The target is a ParB/Sulfiredoxin domain-containing protein from Cyanophyceae, shown here as a sequence that may be only one domain of it: MPQTQRVSLSEIRHVDRSELRESRLNTLLNGYLPFEKVLESSSDPIALYPGTKPYDICDGRHRIYLARQKGYSSVSVVFA

The starting binder is a nanobody of 112 residues, numbered straight along the chain rather than by an antibody scheme: EVQLVESGGGLVQAGGSLRLSCVASGIGTFTPFMAWYRQPPGNERDWVATILGDRTRYADSVKGRFTVSRDNAKNTLYLQMNSLEPEDTATYYCWDVRKNIWGQGTLVTVSS

In silico complex, binder last:
Amino acid sequence: MPQTQRVSLSEIRHVDRSELRESRLNTLLNGYLPFEKVLESSSDPIALYPGTKPYDICDGRHRIYLARQKGYSSVSVVFA
Amino acid sequence: EVQLVESGGGLVQAGGSLRLSCVASGIGTFTPFMAWYRQPPGNERDWVATILGDRTRYADSVKGRFTVSRDNAKNTLYLQMNSLEPEDTATYYCWDVRKNIWGQGTLVTVSS
């Protein structure tokens, strides 16, 4: 049974720049792998807490922030 | 390869308590990102609780009654369940979120 689901970025809480680390943003932007590969990683999935929308973020704030800036409409997530 | 094995389930009267264990065995240990899910008979799996490092979060239906904890020395994840209700009857699963590994489950039956 697949655990991943595609969730619209509009359904996820806002991420303020002040919650983010510059070193992590730089690693995501300047790393060896294309951002799309990091965004859709099965071994390090973006994780949201189950509940009411907008979903709170368990893990993956930096990737969600950058995905919004890059114009993505949705991301694959796990609920945990 | 790591395997997860839940234990501690059984039959308990409403108002009672149980502590579930989830042990990682084989080569490897838990990652910091673990969760408990449960599947009531004839229903889908429902989220119960998450632990990521020091952070914990609970489903509203169990908040205040259930507590997740970890003993790294024993490579064991716990779910303490207090004030059990018949609606808590389910098979309980632990999940290592990053490894995407589920245990086989342990059945909890709460009688009225």

Every structure and every outcome below is a model's computed view of the interface, not a laboratory measurement, and whether any of these designs really binds is unknown.

In what direction, if any, would T50N together with R55K move binding to the target? Sharply downward, by prediction. Both residues sit in the binder's CDR2. In the starting design, the side chain of T50 hydrogen-bonds to the backbone of target A80 and touches Y49, while R55 hydrogen-bonds to the backbone of C58. With both mutations the model no longer settles on a trustworthy placement, so there are no new contacts to compare. Asparagine is bulkier than threonine and may fit less well beside Y49 and A80, but the pair was changed together and the blame can't be divided. The starting design remains the reference.

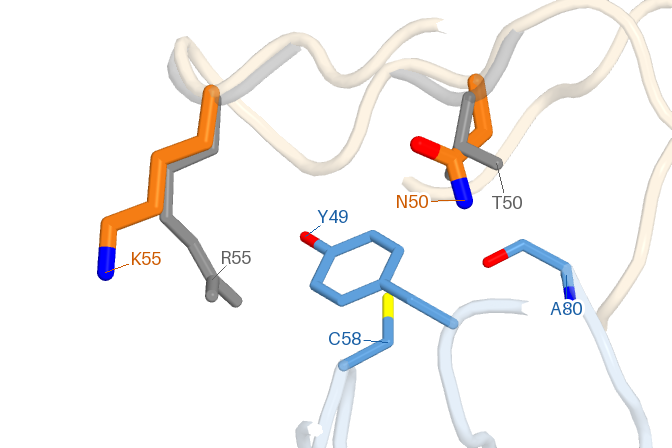
T50N and R55K in orange over the old side chains in gray, laid onto the earlier design's pose, with target residues Y49, C58 and A80 in blue. In every panel, a dashed line is a polar contact in that particular model; some don't hold up in repeat predictions, and the text doesn't count them.

What is the expected binding outcome of G28S plus N100D, relative to the reference? Likely improved. S28, in CDR1, has no steady contact with the target, and neither did G28. At position 100, in CDR3, the asparagine's hydrogen bond to target Q3 gives way to an aspartate resting against M1 and P2. The new negative charge may suit this first stretch of the target chain, though the contacts alone don't prove it. Nearby, V97 now also touches V78. Both mutations carry forward into the new reference.

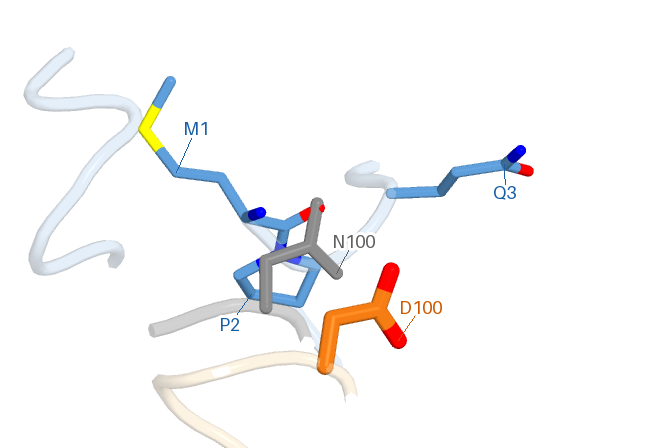
N100D, with target residues M1, P2 and Q3.

How should a variant with R55F and D100L be ranked against the reference? Far below it, the model predicts. R55 gives up a side chain that hydrogen-bonds to the backbone of C58, although it also sits near the like-charged R61. D100 gives up its place against M1 and P2. Phenylalanine and leucine are both greasy, and neither side chain can hydrogen-bond or carry charge, which may be why the modelled interface loses its definition. Which of the two matters more is left open, and the reference stands.

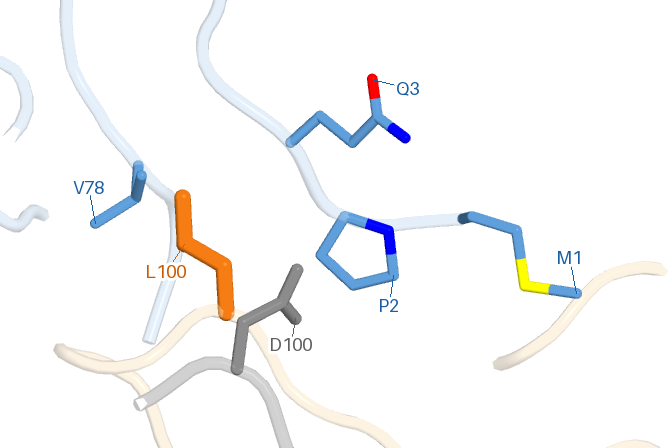
D100L, with target residues M1, P2, Q3 and V78.

What do R55F and R57Q do to the interaction with the target? They loosen it severely, in the prediction. Both positions are in CDR2. R57 forms a salt bridge with target D56 and lies against Y49, and glutamine, being uncharged, can't replace that salt bridge. R55F again removes the hydrogen bond to C58. No dependable pose comes back, so the damage can't be split between the two, and neither mutation is kept.

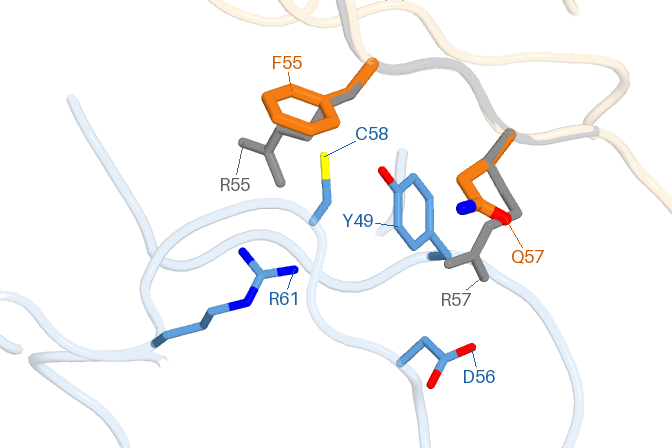
R55F and R57Q laid onto the earlier design's pose, with target residues Y49, D56, C58 and R61.

In what direction would F30L, T31S and R57K move binding? Upward, according to the model. Positions 30 and 31, in CDR1, have no steady target contact before or after. K57 keeps everything R57 had: the salt bridge with D56 and the packing on Y49 and D56. Lysine is also positively charged, so the preserved pairing makes sense, but the contacts don't explain the gain itself. All three mutations join the reference.

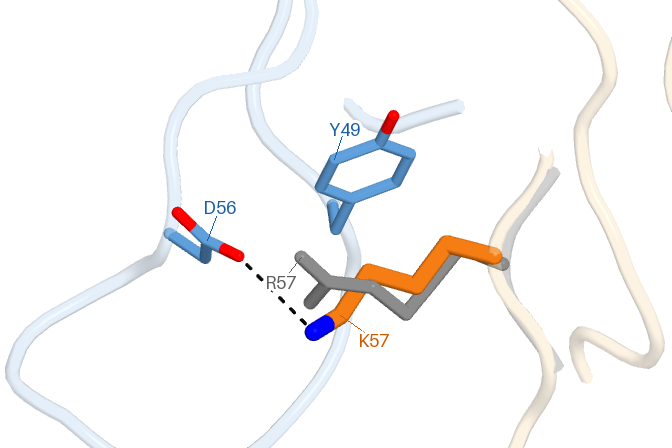
R57K, with target residues Y49 and D56.

What is the expected outcome of T50L with V97W, relative to the reference? Likely impaired, and heavily. Leucine has no hydroxyl, so it can't make T50's hydrogen bond to the backbone of A80. V97, in CDR3, is a small side chain tucked against V78 and A80, and tryptophan is far larger. Either change could be responsible for the unresolved pose. The reference is unchanged.

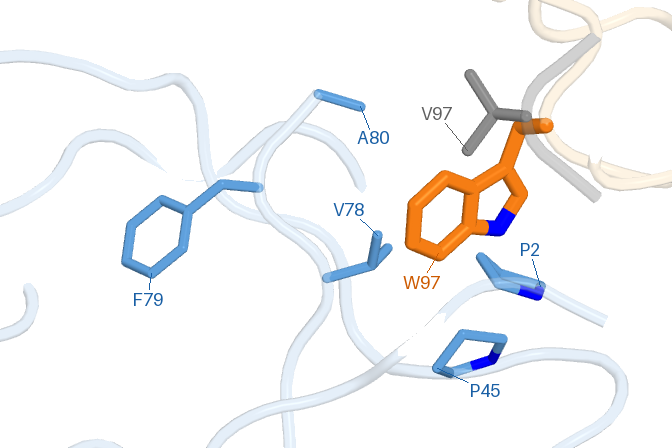
V97W laid onto the earlier design's pose, with target residues P2, P45, V78, F79 and A80.

How does the variant carrying F33N, K57R and D100M rank? Far below the reference, by prediction. F33, in CDR1, packs on A47, C58 and A80, while the smaller, polar N33 only grazes A47. R57 keeps the salt bridge with D56. M100 leaves M1 and P2 for Q3, T4 and V78. Around them, W47 loses Y49 and W95 swaps its packing on A80 for a hydrogen bond to the backbone of F79. The lost greasy contact at position 33 may contribute, but three mutations moved at once. None is adopted.

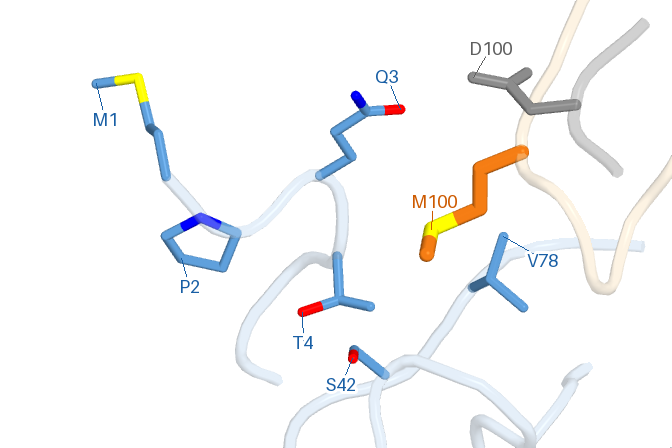
D100M, with target residues M1, P2, Q3, T4, S42 and V78.

What do R55K and D100G do to the interaction? They loosen it, the model expects, though less drastically than the severe drops above. K55 keeps the hydrogen bond to the backbone of C58 and the proximity to like-charged R61. G100, with no side chain, makes only faint contact with M1 and P2, even as the backbone of neighboring K99 gains a hydrogen bond to the backbone of M1. The missing aspartate side chain is the more visible change, so it may account for much of the loss. The reference stays put.

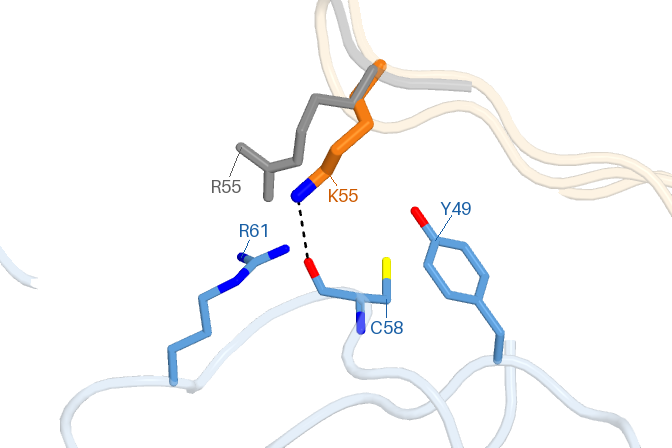
R55K, with target residues Y49, C58 and R61.

In what direction would F33Y, T50V and V97K move binding? Steeply downward, in the prediction. Valine resembles threonine in size but lacks the hydroxyl that reaches the backbone of A80. Lysine puts a charge where V97 had greasy contact with V78 and A80. Tyrosine adds a polar hydroxyl to F33's ring. With no reliable pose, the three can't be told apart, and all are dropped.

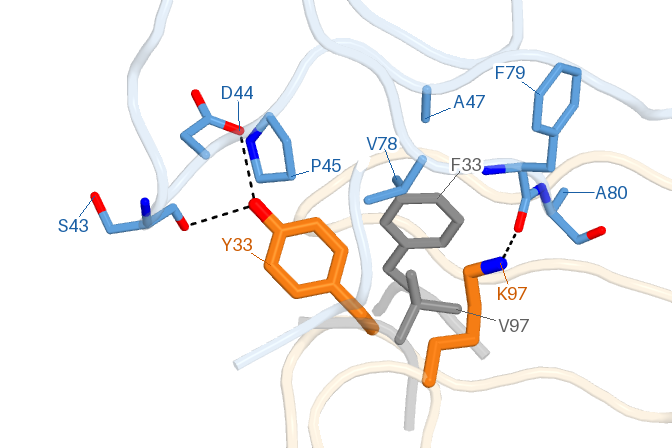
F33Y and V97K, with target residues S43, D44, P45, A47, V78, F79 and A80.

What is the expected outcome of V97W with D100Y? Likely impaired relative to the reference, by a plain rather than a large margin. This time the pose can be read. W97 covers A47, C58, V78 and A80, but F33 loses all its contacts with A47, C58 and A80. Y100 trades M1 and P2 for Q3, T4 and V78, plus a hydrogen bond to the backbone of S42. The bulky tryptophan seems to take over F33's ground, so more contact at one position needn't mean a better interface. The reference holds.

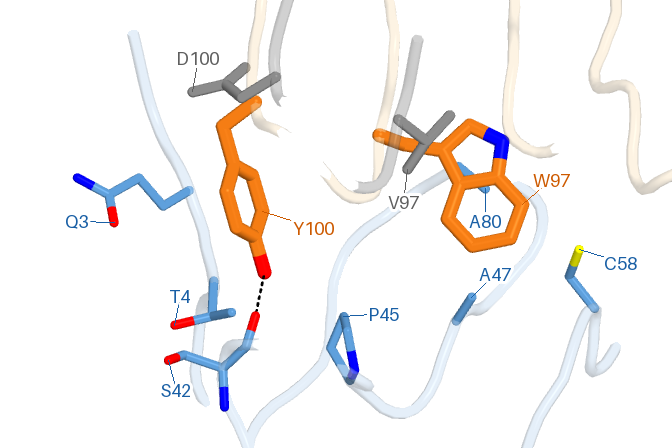
V97W and D100Y, with target residues Q3, T4, S42, P45, A47, C58 and A80.

How should K57E plus V97A be ranked? Far below the reference, by the model's reckoning. Glutamate reverses the charge at position 57, setting a negative side chain near target D56 where lysine had formed a salt bridge. Alanine also trims V97's packing on V78 and A80. Repulsion at position 57 is a likely contributor, though the pose is unresolved and the mutations came as a pair. Neither is carried forward.

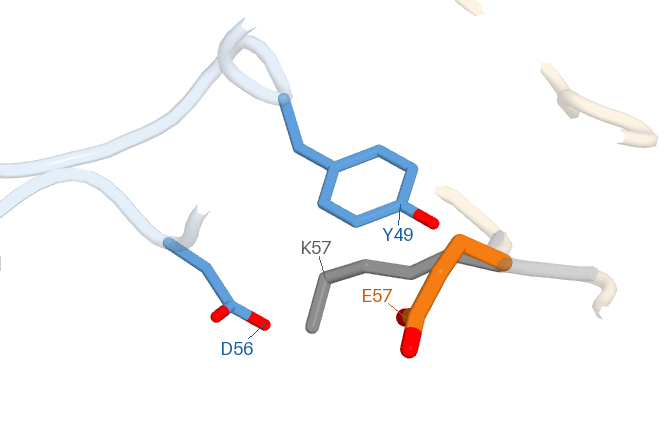
K57E laid onto the earlier design's pose, with target residues Y49 and D56.

What do F33K, K57Y and D100E do to the interaction? They loosen it greatly, by prediction, and the binder settles in a different pose. K33 now hydrogen-bonds to the backbone of T52 and P54. Y57 packs on R13, H14 and P54 and hydrogen-bonds to the backbone of H14, while E100 finds no steady partner. Losing a greasy residue at 33 and a positive charge at 57 may undermine the original placement. Because the whole pose shifts, this says little about glutamate at position 100 on its own. The reference stays as it was.

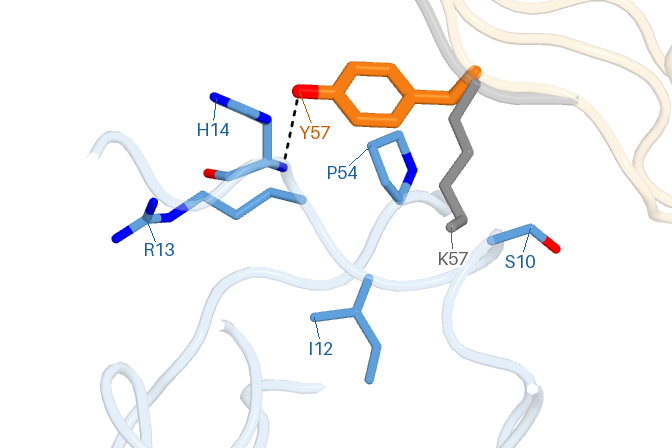
K57Y, with the old binder laid onto the new pose and target residues S10, I12, R13, H14 and P54.

In what direction would F33L with G53D move binding? Upward, the model predicts. That sits oddly with the contacts: L33 only lightly meets A47 and C58 and no longer reaches A80, D53 in CDR2 has no steady contact, and R55 loses its hydrogen bond to C58. L33 does stay greasy, but nothing listed here explains the gain. Both mutations enter the reference, which now has R55 near R61 without that hydrogen bond.

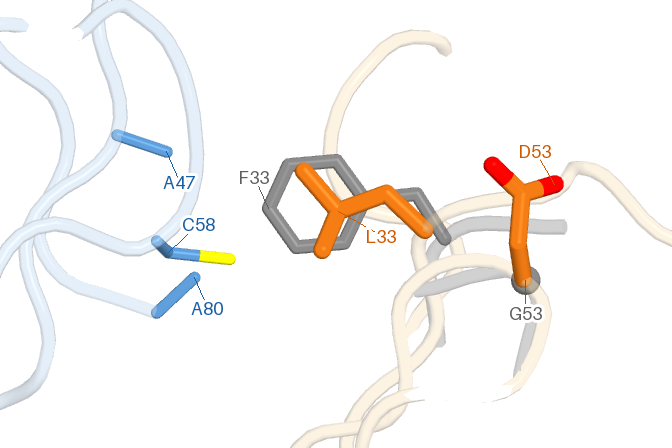
F33L and G53D, with target residues A47, C58 and A80.

What is the expected outcome of T50V, L52I and V97T? Likely impaired, by a wide margin. T50V again removes the hydroxyl that bonds to the backbone of A80. L52, in CDR2, packs on C58 and D59, and isoleucine offers a similarly greasy but differently branched shape. V97T puts a polar group beside V78 and A80. These are modest swaps, yet together they leave no pose to trust. The reference is kept.

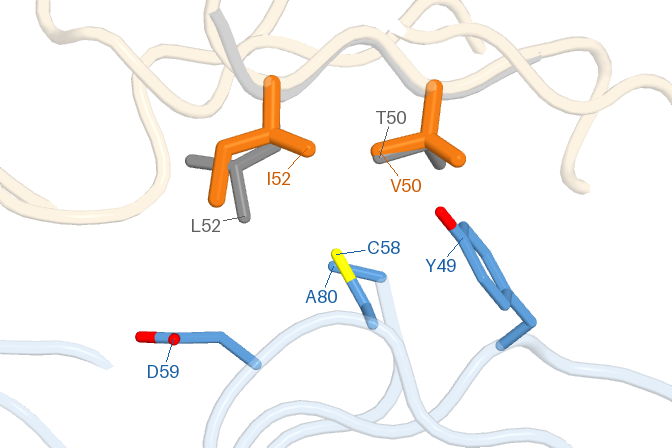
T50V and L52I laid onto the earlier design's pose, with target residues Y49, C58, D59 and A80.

How does T50L with D100V rank against the reference? Far below, in the prediction. Leucine can't supply T50's hydrogen bond to A80, and valine strips the negative charge from position 100, where D100 sits against M1 and P2. Either loss could matter, and the uncertain pose doesn't separate them. Both are set aside.

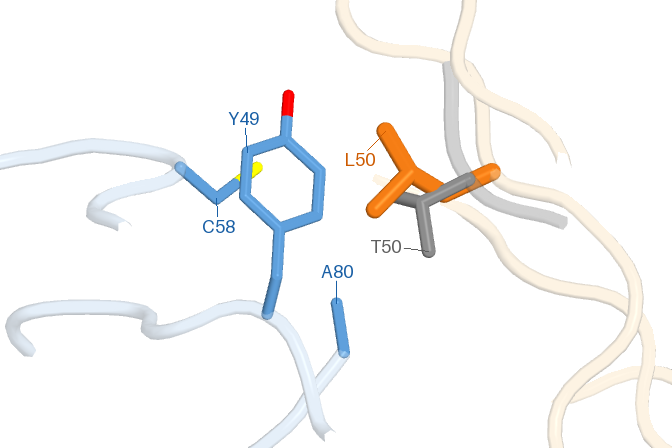
T50L, with target residues Y49, C58 and A80.

What do K57R, V97L and R98D do to the interaction? They loosen it drastically, by the model's account. R98, in CDR3, forms salt bridges with target D44 and D59. Aspartate places a negative charge beside those two negative residues, so repulsion is a reasonable inference. K57R keeps a positive charge, and V97L keeps a greasy side chain but a larger one. With three mutations and no settled pose, the charge reversal is a suspect, not a proven cause. The reference remains.

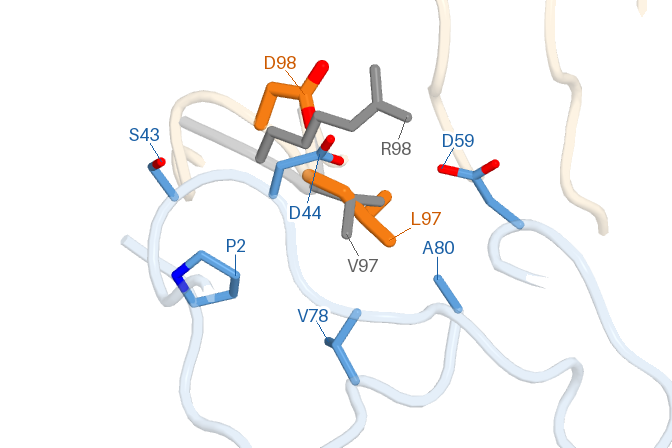
V97L and R98D laid onto the earlier design's pose, with target residues P2, S43, D44, D59, V78 and A80.

In what direction would T50M, R55A and R98S move binding? Strongly downward, by prediction. Methionine lacks T50's hydroxyl, and uncharged serine can't form R98's salt bridges with D44 and D59. R55A removes a positive charge that sat near R61, which might have been expected to help, but any such relief doesn't rescue the combination. No individual effect can be read from the unresolved pose, and nothing is adopted.

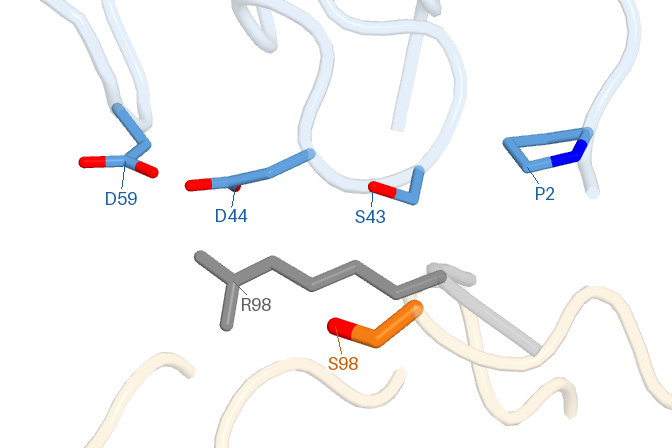
R98S laid onto the earlier design's pose, with target residues P2, S43, D44 and D59.

What is the expected outcome of L52H, Y58E and D100R? Likely impaired, and badly so. H52 keeps L52's packing on C58 and D59 and adds a hydrogen bond to the backbone of C58. Position 58, also in CDR2, has no steady contact either way. R100 leaves M1 and P2 and hydrogen-bonds to the backbone of S42. Meanwhile T50 loses its hydrogen bond to A80, and W95 loses V78 and A80. Reversing the charge at position 100 may help disturb this arrangement, but the round doesn't isolate it. The reference is untouched.

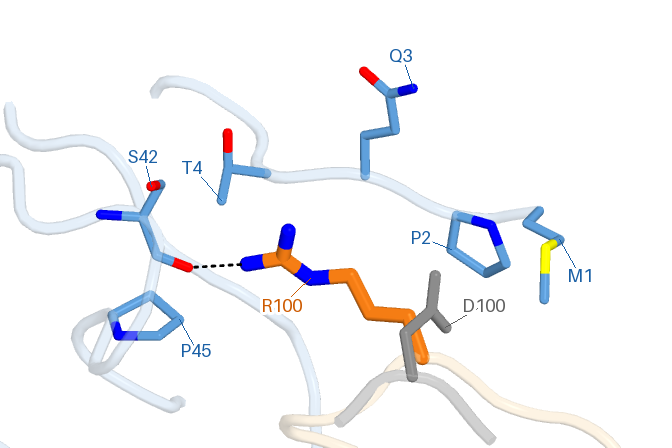
D100R, with target residues M1, P2, Q3, T4, S42 and P45.

How should R55F, V97W and R98Y be ranked together? Far below the reference, the model says. Tyrosine is uncharged, so it can't replace R98's salt bridges with D44 and D59, and tryptophan greatly enlarges V97 beside V78 and A80. R55F also swaps a charged side chain for a greasy ring. The lost salt bridges offer a plausible reason, shared with two other changes. The reference stands.

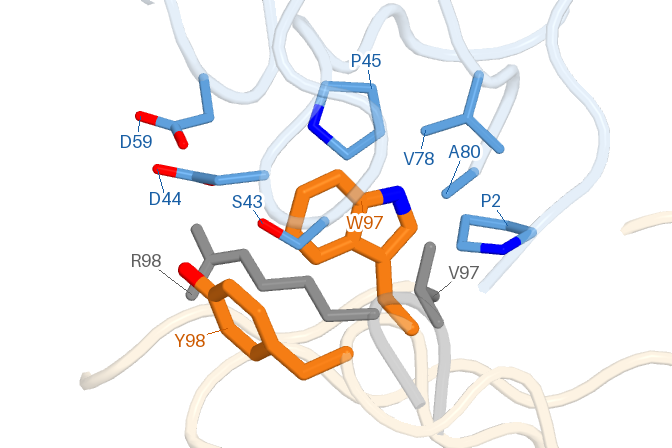
V97W and R98Y laid onto the earlier design's pose, with target residues P2, S43, D44, P45, D59, V78 and A80.

The overall best is therefore the reference reached with F33L and G53D. It carries G28S, F30L, T31S, F33L, G53D, R57K and N100D, and is predicted to be far better than the starting design: EVQLVESGGGLVQAGGSLRLSCVASGISTLSPLMAWYRQPPGNERDWVATILDDRTKYADSVKGRFTVSRDNAKNTLYLQMNSLEPEDTATYYCWDVRKDIWGQGTLVTVSS

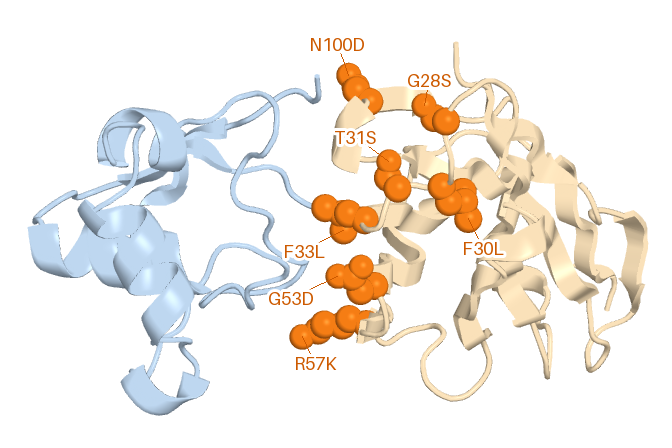
The whole final complex, with the target in pale blue, the binder in pale orange, and the side chains that differ from the start as orange spheres.

What does this target want from a binder? The predictions favor a threonine at position 50, hydrogen-bonded to the backbone of A80; asparagine, leucine, valine and methionine all came with large losses, though always alongside other mutations. They favor a positive charge at 57 to meet D56, and lysine serves well there. They also favor arginine at 98, facing D44 and D59, since aspartate, serine and tyrosine each appeared in heavily weakened combinations.

At 97, a small greasy valine suits V78 and A80. Larger, polar, charged or even smaller replacements all sat in losing sets. At 100, aspartate beside M1 and P2 is the best option seen, and the seven alternatives tried after it all came with losses, none tested alone. L52 supports C58 and D59, while W47 and W95 add broad contact and were never varied.

Position 33 accepts leucine, while asparagine, lysine and tyrosine came in losing combinations. Position 55 is less clear: its hydrogen bond to C58 disappears in the final design without a predicted penalty, yet no replacement there has been shown to help. The cautious course is to protect the charge pairs and the threonine, avoid oversized side chains at 97, and test doubtful mutations one at a time.